Student: I want to learn which part of the target this binder covers, and what makes a design better there. The target is a heavy-metal-associated domain-containing protein from Candidatus Fermentithermobacillaceae bacterium, and the binder is an 84-residue minibinder.
Target: MKAQTYMLQDLNCPNCAAKLQKAVAGLPGVSEARVSFGTGALNVQFDEAVLDEQKIKDTVRKFNLEILTVLPGRAK
Starting binder: SPPDEQEVDIETIDKMHDAVNKVLDKDQKDLKRMLDKAYEEMKKNRKKRVVLKILAKLIKKFEKRNPKAARVLRFFYEYIEAQN

Predicted starting complex, target first:
Amino acid sequence: MKAQTYMLQDLNCPNCAAKLQKAVAGLPGVSEARVSFGTGALNVQFDEAVLDEQKIKDTVRKFNLEILTVLPGRAK
Amino acid sequence: SPPDEQEVDIETIDKMHDAVNKVLDKDQKDLKRMLDKAYEEMKKNRKKRVVLKILAKLIKKFEKRNPKAARVLRFFYEYIEAQN
């Protein structure tokens, strides 16, 4: 299992945050996905043997969001 | 909670500085100076307790004048707070 935290730019809609969280959580290999609307943080725990991290990034980009930075592990 | 003597990774501090700079307005020179001073202070003392205290002060200074930058600072505050 790998944990990554993605900082999302321009996440300004709570409904969009909820939809993104659901979309990422639905990817095969994701055991946990949480979007923190207040900070624009996406926390993902996933199985690297099942899921390529690029798929997470692709999903974020489908929501017209940019990733400002990526950090290992998770935020609160 | 992790011990307050835990140190924040220098790469995290560098990424914070870079991310805030990307969202600063060019004409907000006083905010830039505050950020740069805080960044140097964090590098001198990377203890989690110290870094979080400095971030909290920056967030207060930034929140009305650059809410986007304040949001970046809150992201790093919460990320650092969560590390073991």
């Amino acid at each position: 299992m790998k944990a990554q935290t993605y900082m999302l730019q321009d996440l300004n809609c709570p409904n969009c945050a909820a939809k993104l969280q659901k979309a990422v959580a639905g990817l095969p290999g994701v055991s946990e996905a949480r979007v923190s609307f207040g900070t624009g943080a996406l926390n993902v725990q996933f199985d690297e043997a099942v899921l390529d991290e690029q798929k997470i990034k692709d999903t974020v980009r489908k929501f017209n969001l940019e990733i400002l930075t990526v950090l290992p592990g998770r935020a609160k | 909670s992790p011990p307050d003597e835990q140190e924040v990774d220098i790469e995290t501090i560098d990424k914070m500085h870079d991310a805030v700079n990307k969202v600063l307005d060019k004409d907000q020179k006083d905010l830039k100076r505050m950020l740069d001073k805080a960044y140097e202070e964090m590098k001198k003392n990377r203890k989690k307790r110290v870094v979080l205290k400095i971030l909290a002060k920056l967030i207060k200074k930034f929140e009305k004048r650059n809410p986007k930058a304040a949001r970046v600072l809150r992201f790093f505050y919460e990320y650092i707070e969560a590390q073991n």
What does the covered surface look like?

Tutor: It combines strands and the loops beside them. The target's T5, M7 and Q9 lie on one strand, S36 and G40 on others, and L68 to P72 on another. Around them are the loops D10 to N12, F37 to T39 and G73 to A75. M7, L68 and L71 offer greasy surface, while D10 is acidic and several backbone groups are open to hydrogen bonds. The binder meets all this with helix 1 and helix 4. Keep in mind that every structure and outcome we discuss is computed; nothing here has been measured in a laboratory.

Student: The first step has two replacements on helix 4: V to T at position 72 and E to Q at position 81. How does it do?

Tutor: The calculation disfavors it, so the starting design remains the running best. V72 rests on the target's M7, and T72 still does. E81 only grazes K76, and Q81 has no lasting contact. Elsewhere, F75 loses T69, and Y79 loses R74 and A75. Perhaps threonine's polarity suits the greasy M7 less well than valine does, but the two replacements can't be separated.

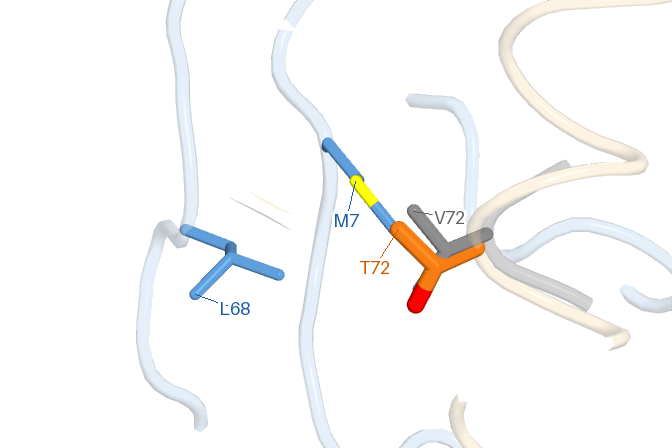
Close-up of V to T at position 72, with the old side chain gray, the new one orange, and the target's M7 and L68 blue. These views use one predicted model apiece and draw its polar contacts as dashes; some don't hold up in repeat predictions, and the text doesn't count them.

Student: Now three on helix 4: R to G at position 71, F to M at position 75 and E to R at position 78.

Tutor: This is a poorer predicted binder, and the running best stays. R71's side chain hydrogen-bonds to the backbone of L11, F37 and G38 and lies against T39; G71 does none of this. F75 touches T5, M7, A41, T69 and L71, whereas M75 keeps only M7 and adds T39. E78 leans on T39, which R78 merely brushes. Glycine has no side chain to replace arginine's hydrogen bonds, a likely part of the loss.

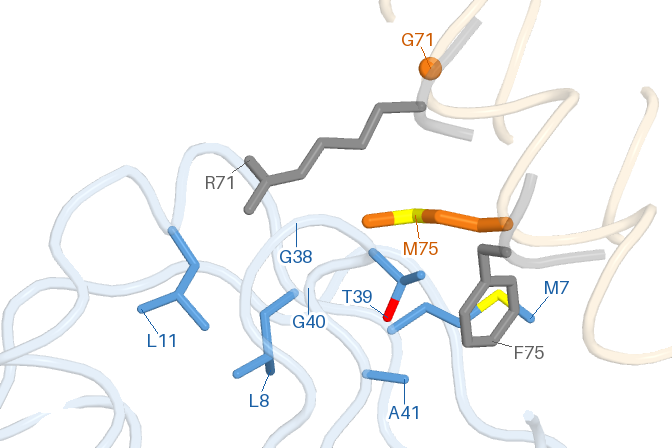
Close-up of R to G at position 71 and F to M at position 75, with the target's M7, L8, L11, G38, T39, G40 and A41.

Student: What about K to Y at position 68 together with F to Y at position 75?

Tutor: The predicted effect is strongly negative, and neither is kept. K68 forms a salt bridge with the target's D10; Y68 just skims Q9, D10 and N12. Y75 holds on to T5, M7, A41 and L71, swapping T69 for T39. Nearby, R71 loses its bonds to L11 and F37 and its contact with T39. Tyrosine can't supply lysine's positive charge opposite D10, which may contribute.

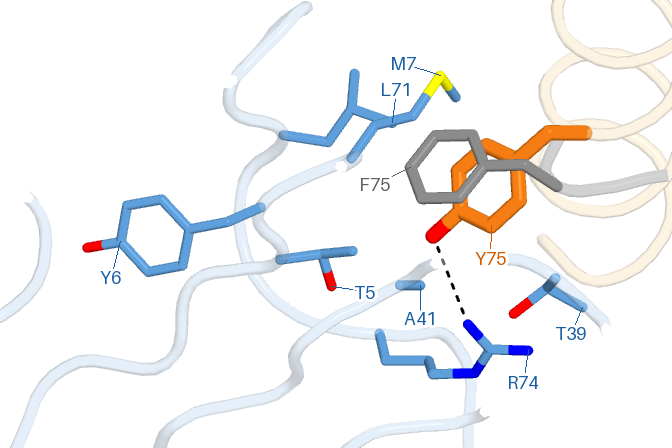
Close-up of F to Y at position 75, with the target's T5, Y6, M7, T39, A41, L71 and R74.

Student: The same lysine changes again, K to L at position 68, alongside R to M at position 71.

Tutor: The pair underperforms in silico, so the running best is unchanged. L68 gives up the salt bridge with D10 and only skims Q9. M71 still rests on T39 but makes none of R71's hydrogen bonds to the loop backbone. Two positive charges disappear beside an acidic residue, and that plausibly costs predicted affinity, though the shares of the two are unknown.

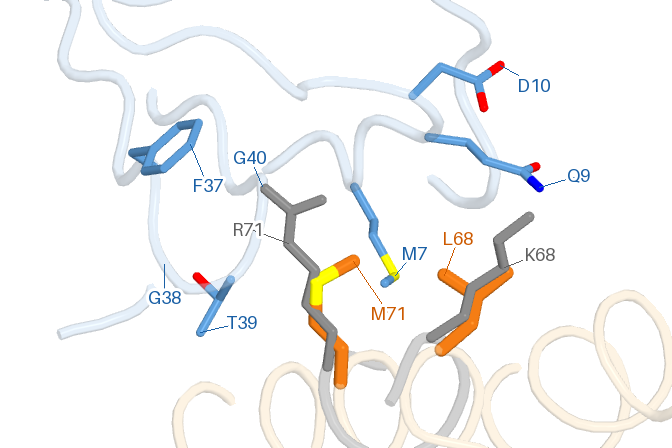
Close-up of K to L at position 68 and R to M at position 71, with the target's M7, Q9, D10, F37, G38, T39 and G40.

Student: Next, F to Y at position 75 returns, this time with E to G at position 81.

Tutor: It is predicted to bind much more weakly, and the running best stands. Y75 hydrogen-bonds to T5 and touches M7, T39, A41 and L71, so it looks well occupied. E81's faint touch on K76 vanishes with G81. On helix 1, K15 loses L71 and A19 loses L68. The contacts at 75 don't explain so large a drop; one possibility is that the glycine loosens helix 4.

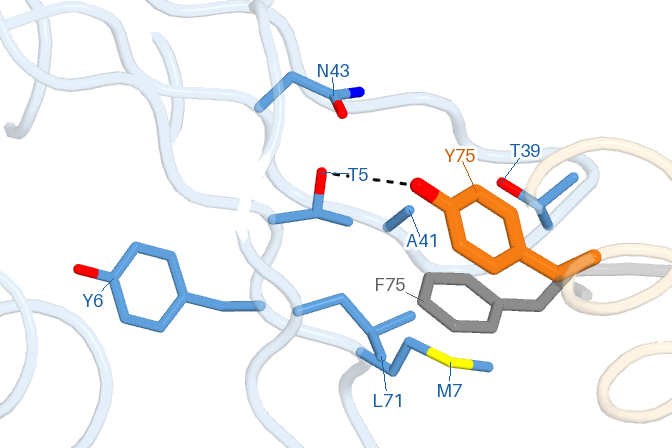
Close-up of F to Y at position 75, with the target's T5, Y6, M7, T39, A41, N43 and L71.

Student: This step pairs T to D at position 12, on helix 1, with R to Y at position 74, on helix 4.

Tutor: The calculation ranks it below the running best, which is kept. T12 only grazes L71; D12 grazes L71 and R74. R74 hardly meets T39, while Y74 lies firmly against it. Meanwhile R71 loses T39 and its bond to G38's backbone. The bulky tyrosine may be crowding R71 out, so a new contact can come at a neighbor's expense.

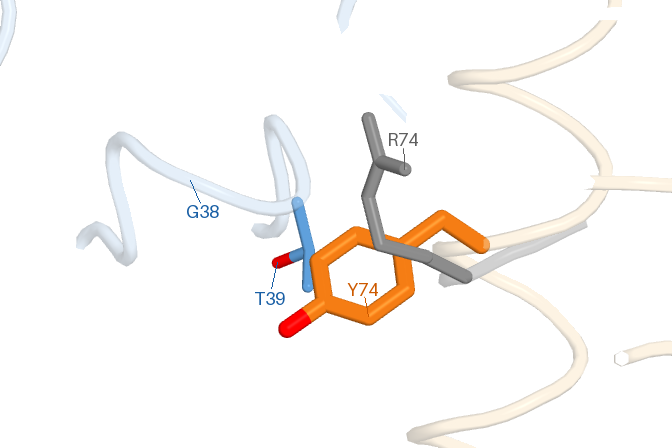
Close-up of R to Y at position 74, with the target's G38 and T39.

Student: Three together: D to G at position 4 in a loop, A to G at position 38 on helix 2, and F to A at position 75 on helix 4.

Tutor: This one outperforms in silico, and all three replacements carry forward into a new running best. Positions 4 and 38 have no steady target contact before or after. A75 keeps M7, adds T39, and drops F75's contacts with T5, A41, T69 and L71. Elsewhere, T12 now reaches L71, K22's side chain bonds to L68's backbone and F76 gains M7, while K68's salt bridge with D10 is lost. A small side chain may let the helices settle closer, but no variant isolates it from the two glycines.

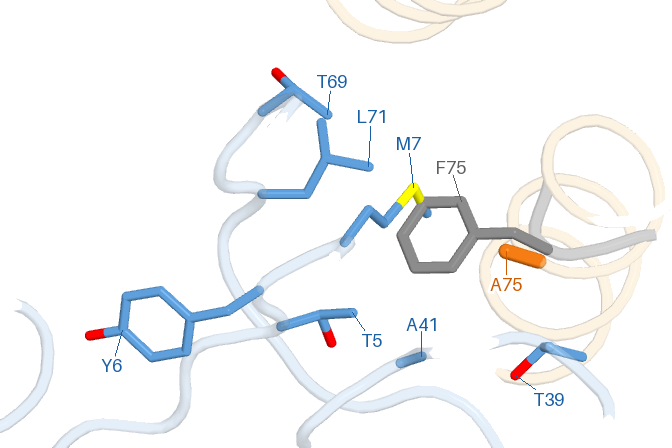
Close-up of F to A at position 75, with the target's T5, Y6, M7, T39, A41, T69 and L71.

Student: On that new background come T to D at position 12, K to Y at position 15 and E to R at position 81.

Tutor: The predicted effect is negative, and large; the running best is retained. T12 rests on L71, and K15 does too while hydrogen-bonding to V70's backbone. E81 only brushes K76. For the variant, the model can't settle on a trustworthy placement, so its new contacts can't be read. Swapping K15 for tyrosine removes a positive charge and T12 for aspartate adds a negative one, either of which might unsettle this edge.

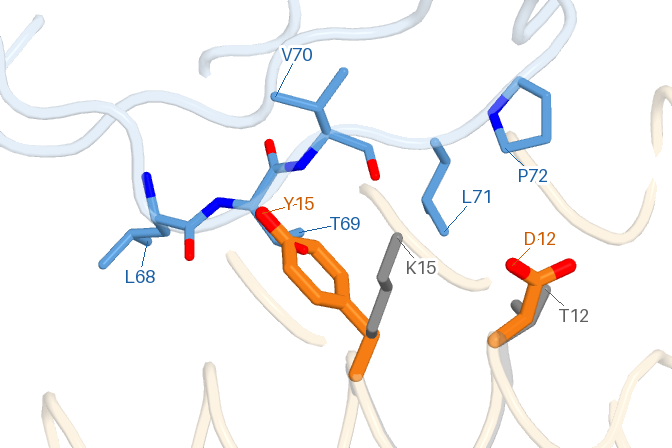
Close-up of T to D at position 12 and K to Y at position 15, laid onto the earlier design's pose, with the target's L68, T69, V70, L71 and P72.

Student: At the far end of helix 4, A to D at position 82 joins Q to Y at position 83 in the loop just after.

Tutor: It is a poorer predicted binder, so neither is adopted. A82 nestles against A75 and K76; D82 instead makes a hydrogen bond from its own backbone to R74. Q83 bonds to R74's backbone, while Y83 bonds to G73's backbone and rests on G73 and R74. T12 loses L71. These contacts look no thinner than before, so they don't explain the result.

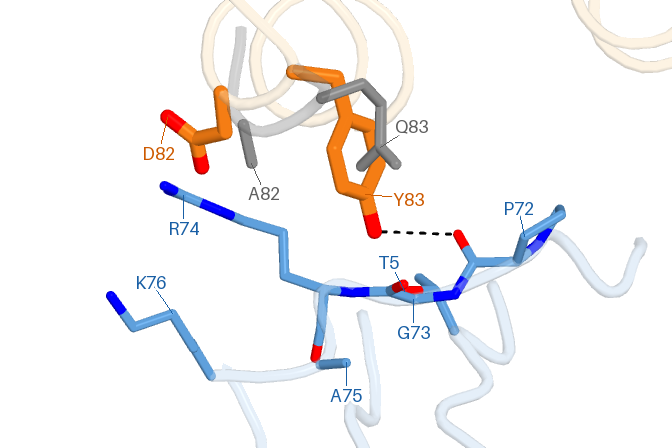
Close-up of A to D at position 82 and Q to Y at position 83, with the target's T5, P72, G73, R74, A75 and K76.

Student: Then A to L at position 75, with F to H at position 76.

Tutor: The calculation strongly disfavors this, and the running best holds. L75 keeps M7 and T39 and adds A41. H76 keeps M7 but gives up F76's contacts with T69 and L71. K68 regains its salt bridge with D10, yet R71 loses T39. Histidine is more polar than phenylalanine and may suit this greasy patch poorly; the larger side chain at 75 could matter too.

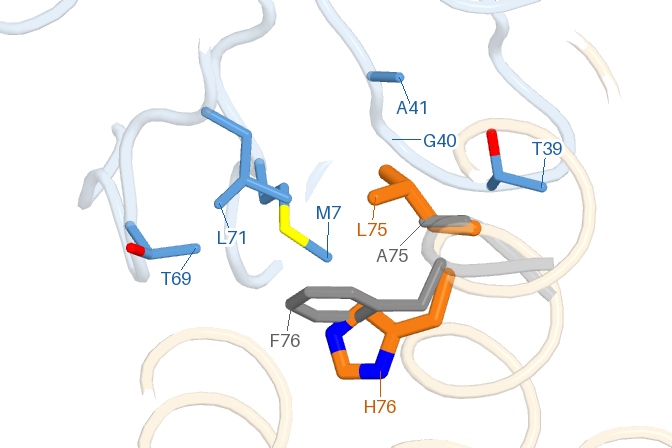
Close-up of A to L at position 75 and F to H at position 76, with the target's M7, T39, G40, A41, T69 and L71.

Student: Two neighbors change here, V to L at position 72 and F to M at position 76.

Tutor: It is predicted to bind more tightly, and both replacements enter the running best. V72 only brushes L68, whereas L72 fits against both M7 and L68. M76 keeps M7 but drops T69 and L71. A19 gains L68 and T69, and K68 gains Q9. Leucine's extra greasy bulk between M7 and L68 is a reasonable explanation, though the two replacements arrive together.

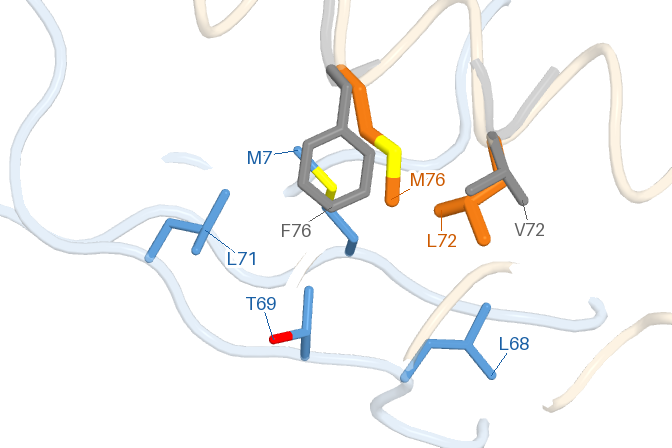
Close-up of V to L at position 72 and F to M at position 76, with the target's M7, L68, T69 and L71.

Student: Now D to E at position 36 on helix 2, R to K at position 71 and L to I at position 72.

Tutor: It falls far below the running best in the predictions, and none is kept. Position 36 has no steady target contact either way. R71 bonds to the backbone of L11 and F37 and to N12; K71 keeps only L11, along with T39. I72 holds L68 but loses M7, and A19 loses L68 and T69. Lysine keeps the charge but has fewer hydrogen-bonding groups than arginine, which may be part of the cost.

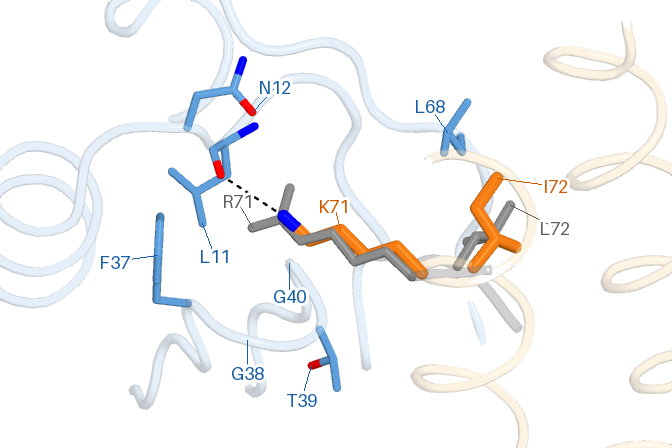
Close-up of R to K at position 71 and L to I at position 72, with the target's L11, N12, F37, G38, T39, G40 and L68.

Student: L to I at position 72 comes back, now with Y to F at position 79.

Tutor: Again the prediction is for weaker binding, though this drop is less severe. I72 loses M7 as before. Y79 bonds to P72's backbone and touches T5, M7, L71 and P72; F79 loses that bond and M7, but spreads over G73, R74 and A75. Phenylalanine lacks tyrosine's hydroxyl, so the missing hydrogen bond is a plausible factor. The running best doesn't change.

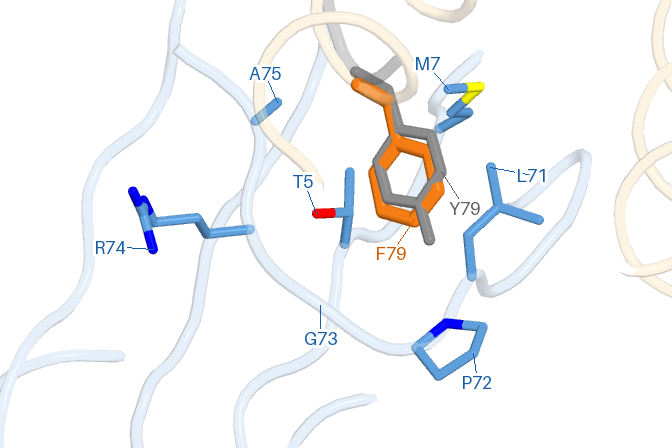
Close-up of Y to F at position 79, with the target's T5, M7, L71, P72, G73, R74 and A75.

Student: Three more on helix 4: R to S at position 71, R to E at position 74 and E to V at position 78.

Tutor: The predicted effect is heavily negative, so all three are dropped. S71 merely grazes T39 and makes none of R71's hydrogen bonds. E74 grazes T39 just as R74 does, and V78 loses E78's light touch on S36 and T39. K68 recovers its salt bridge with D10, but that doesn't rescue the design. Serine is short and uncharged, so it probably can't do arginine's work.

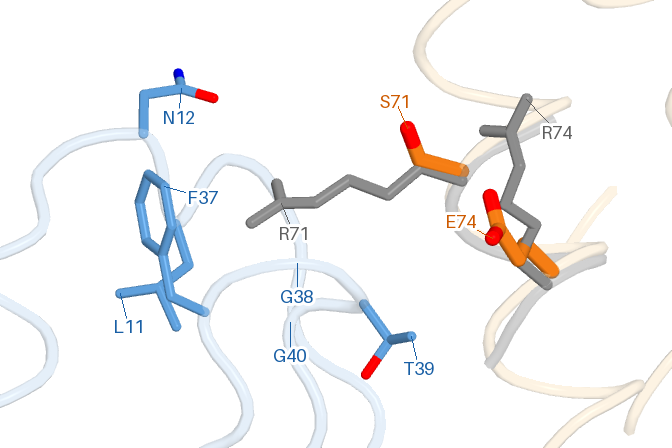
Close-up of R to S at position 71 and R to E at position 74, with the target's L11, N12, F37, G38, T39 and G40.

Student: Over on helix 1, A to P at position 19 goes with K to N at position 22.

Tutor: This is a much poorer predicted binder, and the running best remains. P19 touches L68 and T69 just as A19 does. K22 bonds to L68's backbone and lies against L68, but N22 has no steady contact. K15 trades its side-chain bond to V70's backbone for a bond from its own backbone to T69. Proline tends to disrupt helices, which may explain much of the damage.

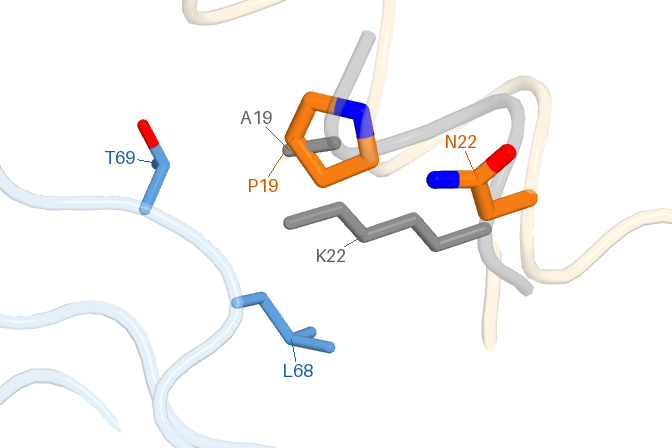
Close-up of A to P at position 19 and K to N at position 22, with the target's L68 and T69.

Student: What of V to L at position 23 on helix 1, with R to K at position 74 and M to W at position 76 on helix 4?

Tutor: It underperforms badly in silico, and nothing carries over. V23 rests on L68, while L23 just grazes Q9. K74 brushes T39 as R74 does. W76 touches M7, T69 and L71, more than M76's M7 alone, but T12 and K15 lose L71 and A19 loses L68. Tryptophan's size may push helix 1 away.

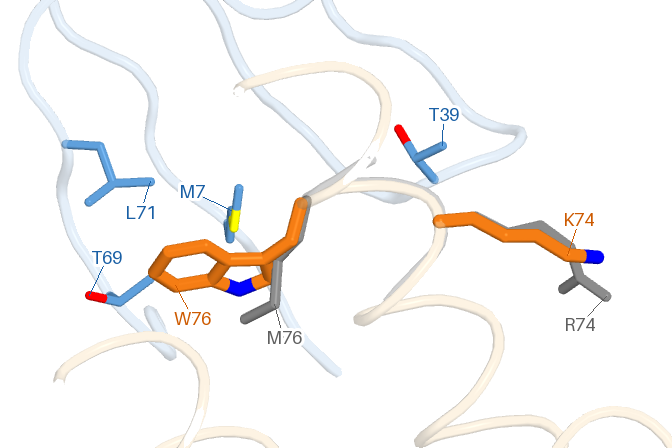
Close-up of R to K at position 74 and M to W at position 76, with the target's M7, T39, T69 and L71.

Student: And L to Y at position 72 with E to Q at position 78?

Tutor: The calculation disfavors the pair by a wide margin, leaving the running best in place. Y72 bonds to L8's backbone and touches L8 and L68, but loses M7. Q78 only grazes T39, A75 and K76. K22 loses its bond to L68's backbone, and K68 loses Q9. Tyrosine is bulkier and more polar than leucine, perhaps a poor match for this pocket.

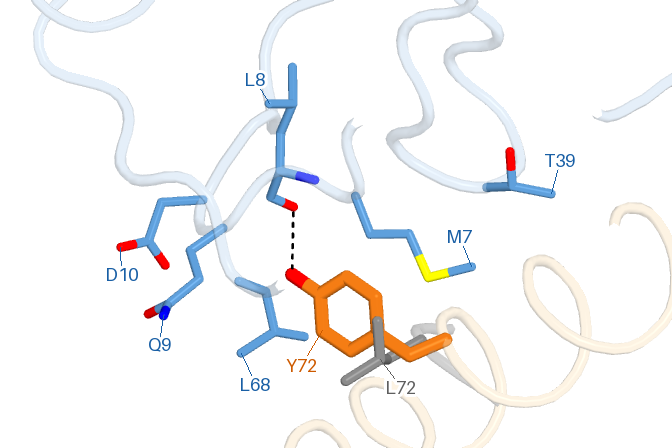
Close-up of L to Y at position 72, with the target's M7, L8, Q9, D10, T39 and L68.

Student: So which design is the overall best, and how does it compare with the start?

Tutor: It is the one carrying G4, G38, L72, A75 and M76, and it is predicted to be far better than the starting design.
Final binder: SPPGEQEVDIETIDKMHDAVNKVLDKDQKDLKRMLDKGYEEMKKNRKKRVVLKILAKLIKKFEKRNPKAARLLRAMYEYIEAQN

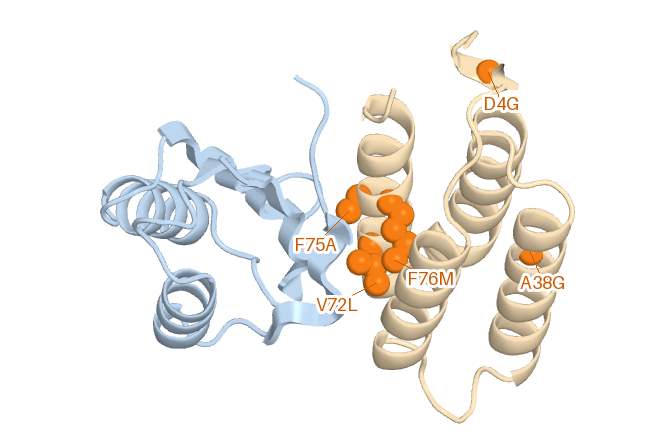
The whole final complex, with the target pale blue, the binder pale orange, and side chains that differ from the start shown as orange spheres.

Student: What does this target want from a binder, then?

Tutor: The predictions favor a greasy, well-fitted center on helix 4. Position 72 does best with leucine against M7 and L68; threonine, isoleucine and tyrosine all appear in weaker designs. Position 75 seems to want something small, since alanine is in the improved design while methionine, tyrosine and leucine are in poorer ones. At 76, flexible methionine fares better than histidine or tryptophan.

Around that center, keep arginine at 71 for the L11 to T39 loops: glycine, methionine, lysine and serine all accompany losses. Keep tyrosine at 79 for P72's backbone. On helix 1, lysines at 15 and 22 reach the backbone of V70 and L68, beside small A19 and V23. Lysine at 68 also looks worth keeping, although its salt bridge with D10 isn't essential, as the best design lacks it.

Avoid proline within helix 1, extra bulk at 75 or 76, and trading a hydrogen-bonding side chain for one that can't replace it. Don't just count contacts, either: several weaker designs gain some. And because every step combines replacements, treat these as leads to test one at a time.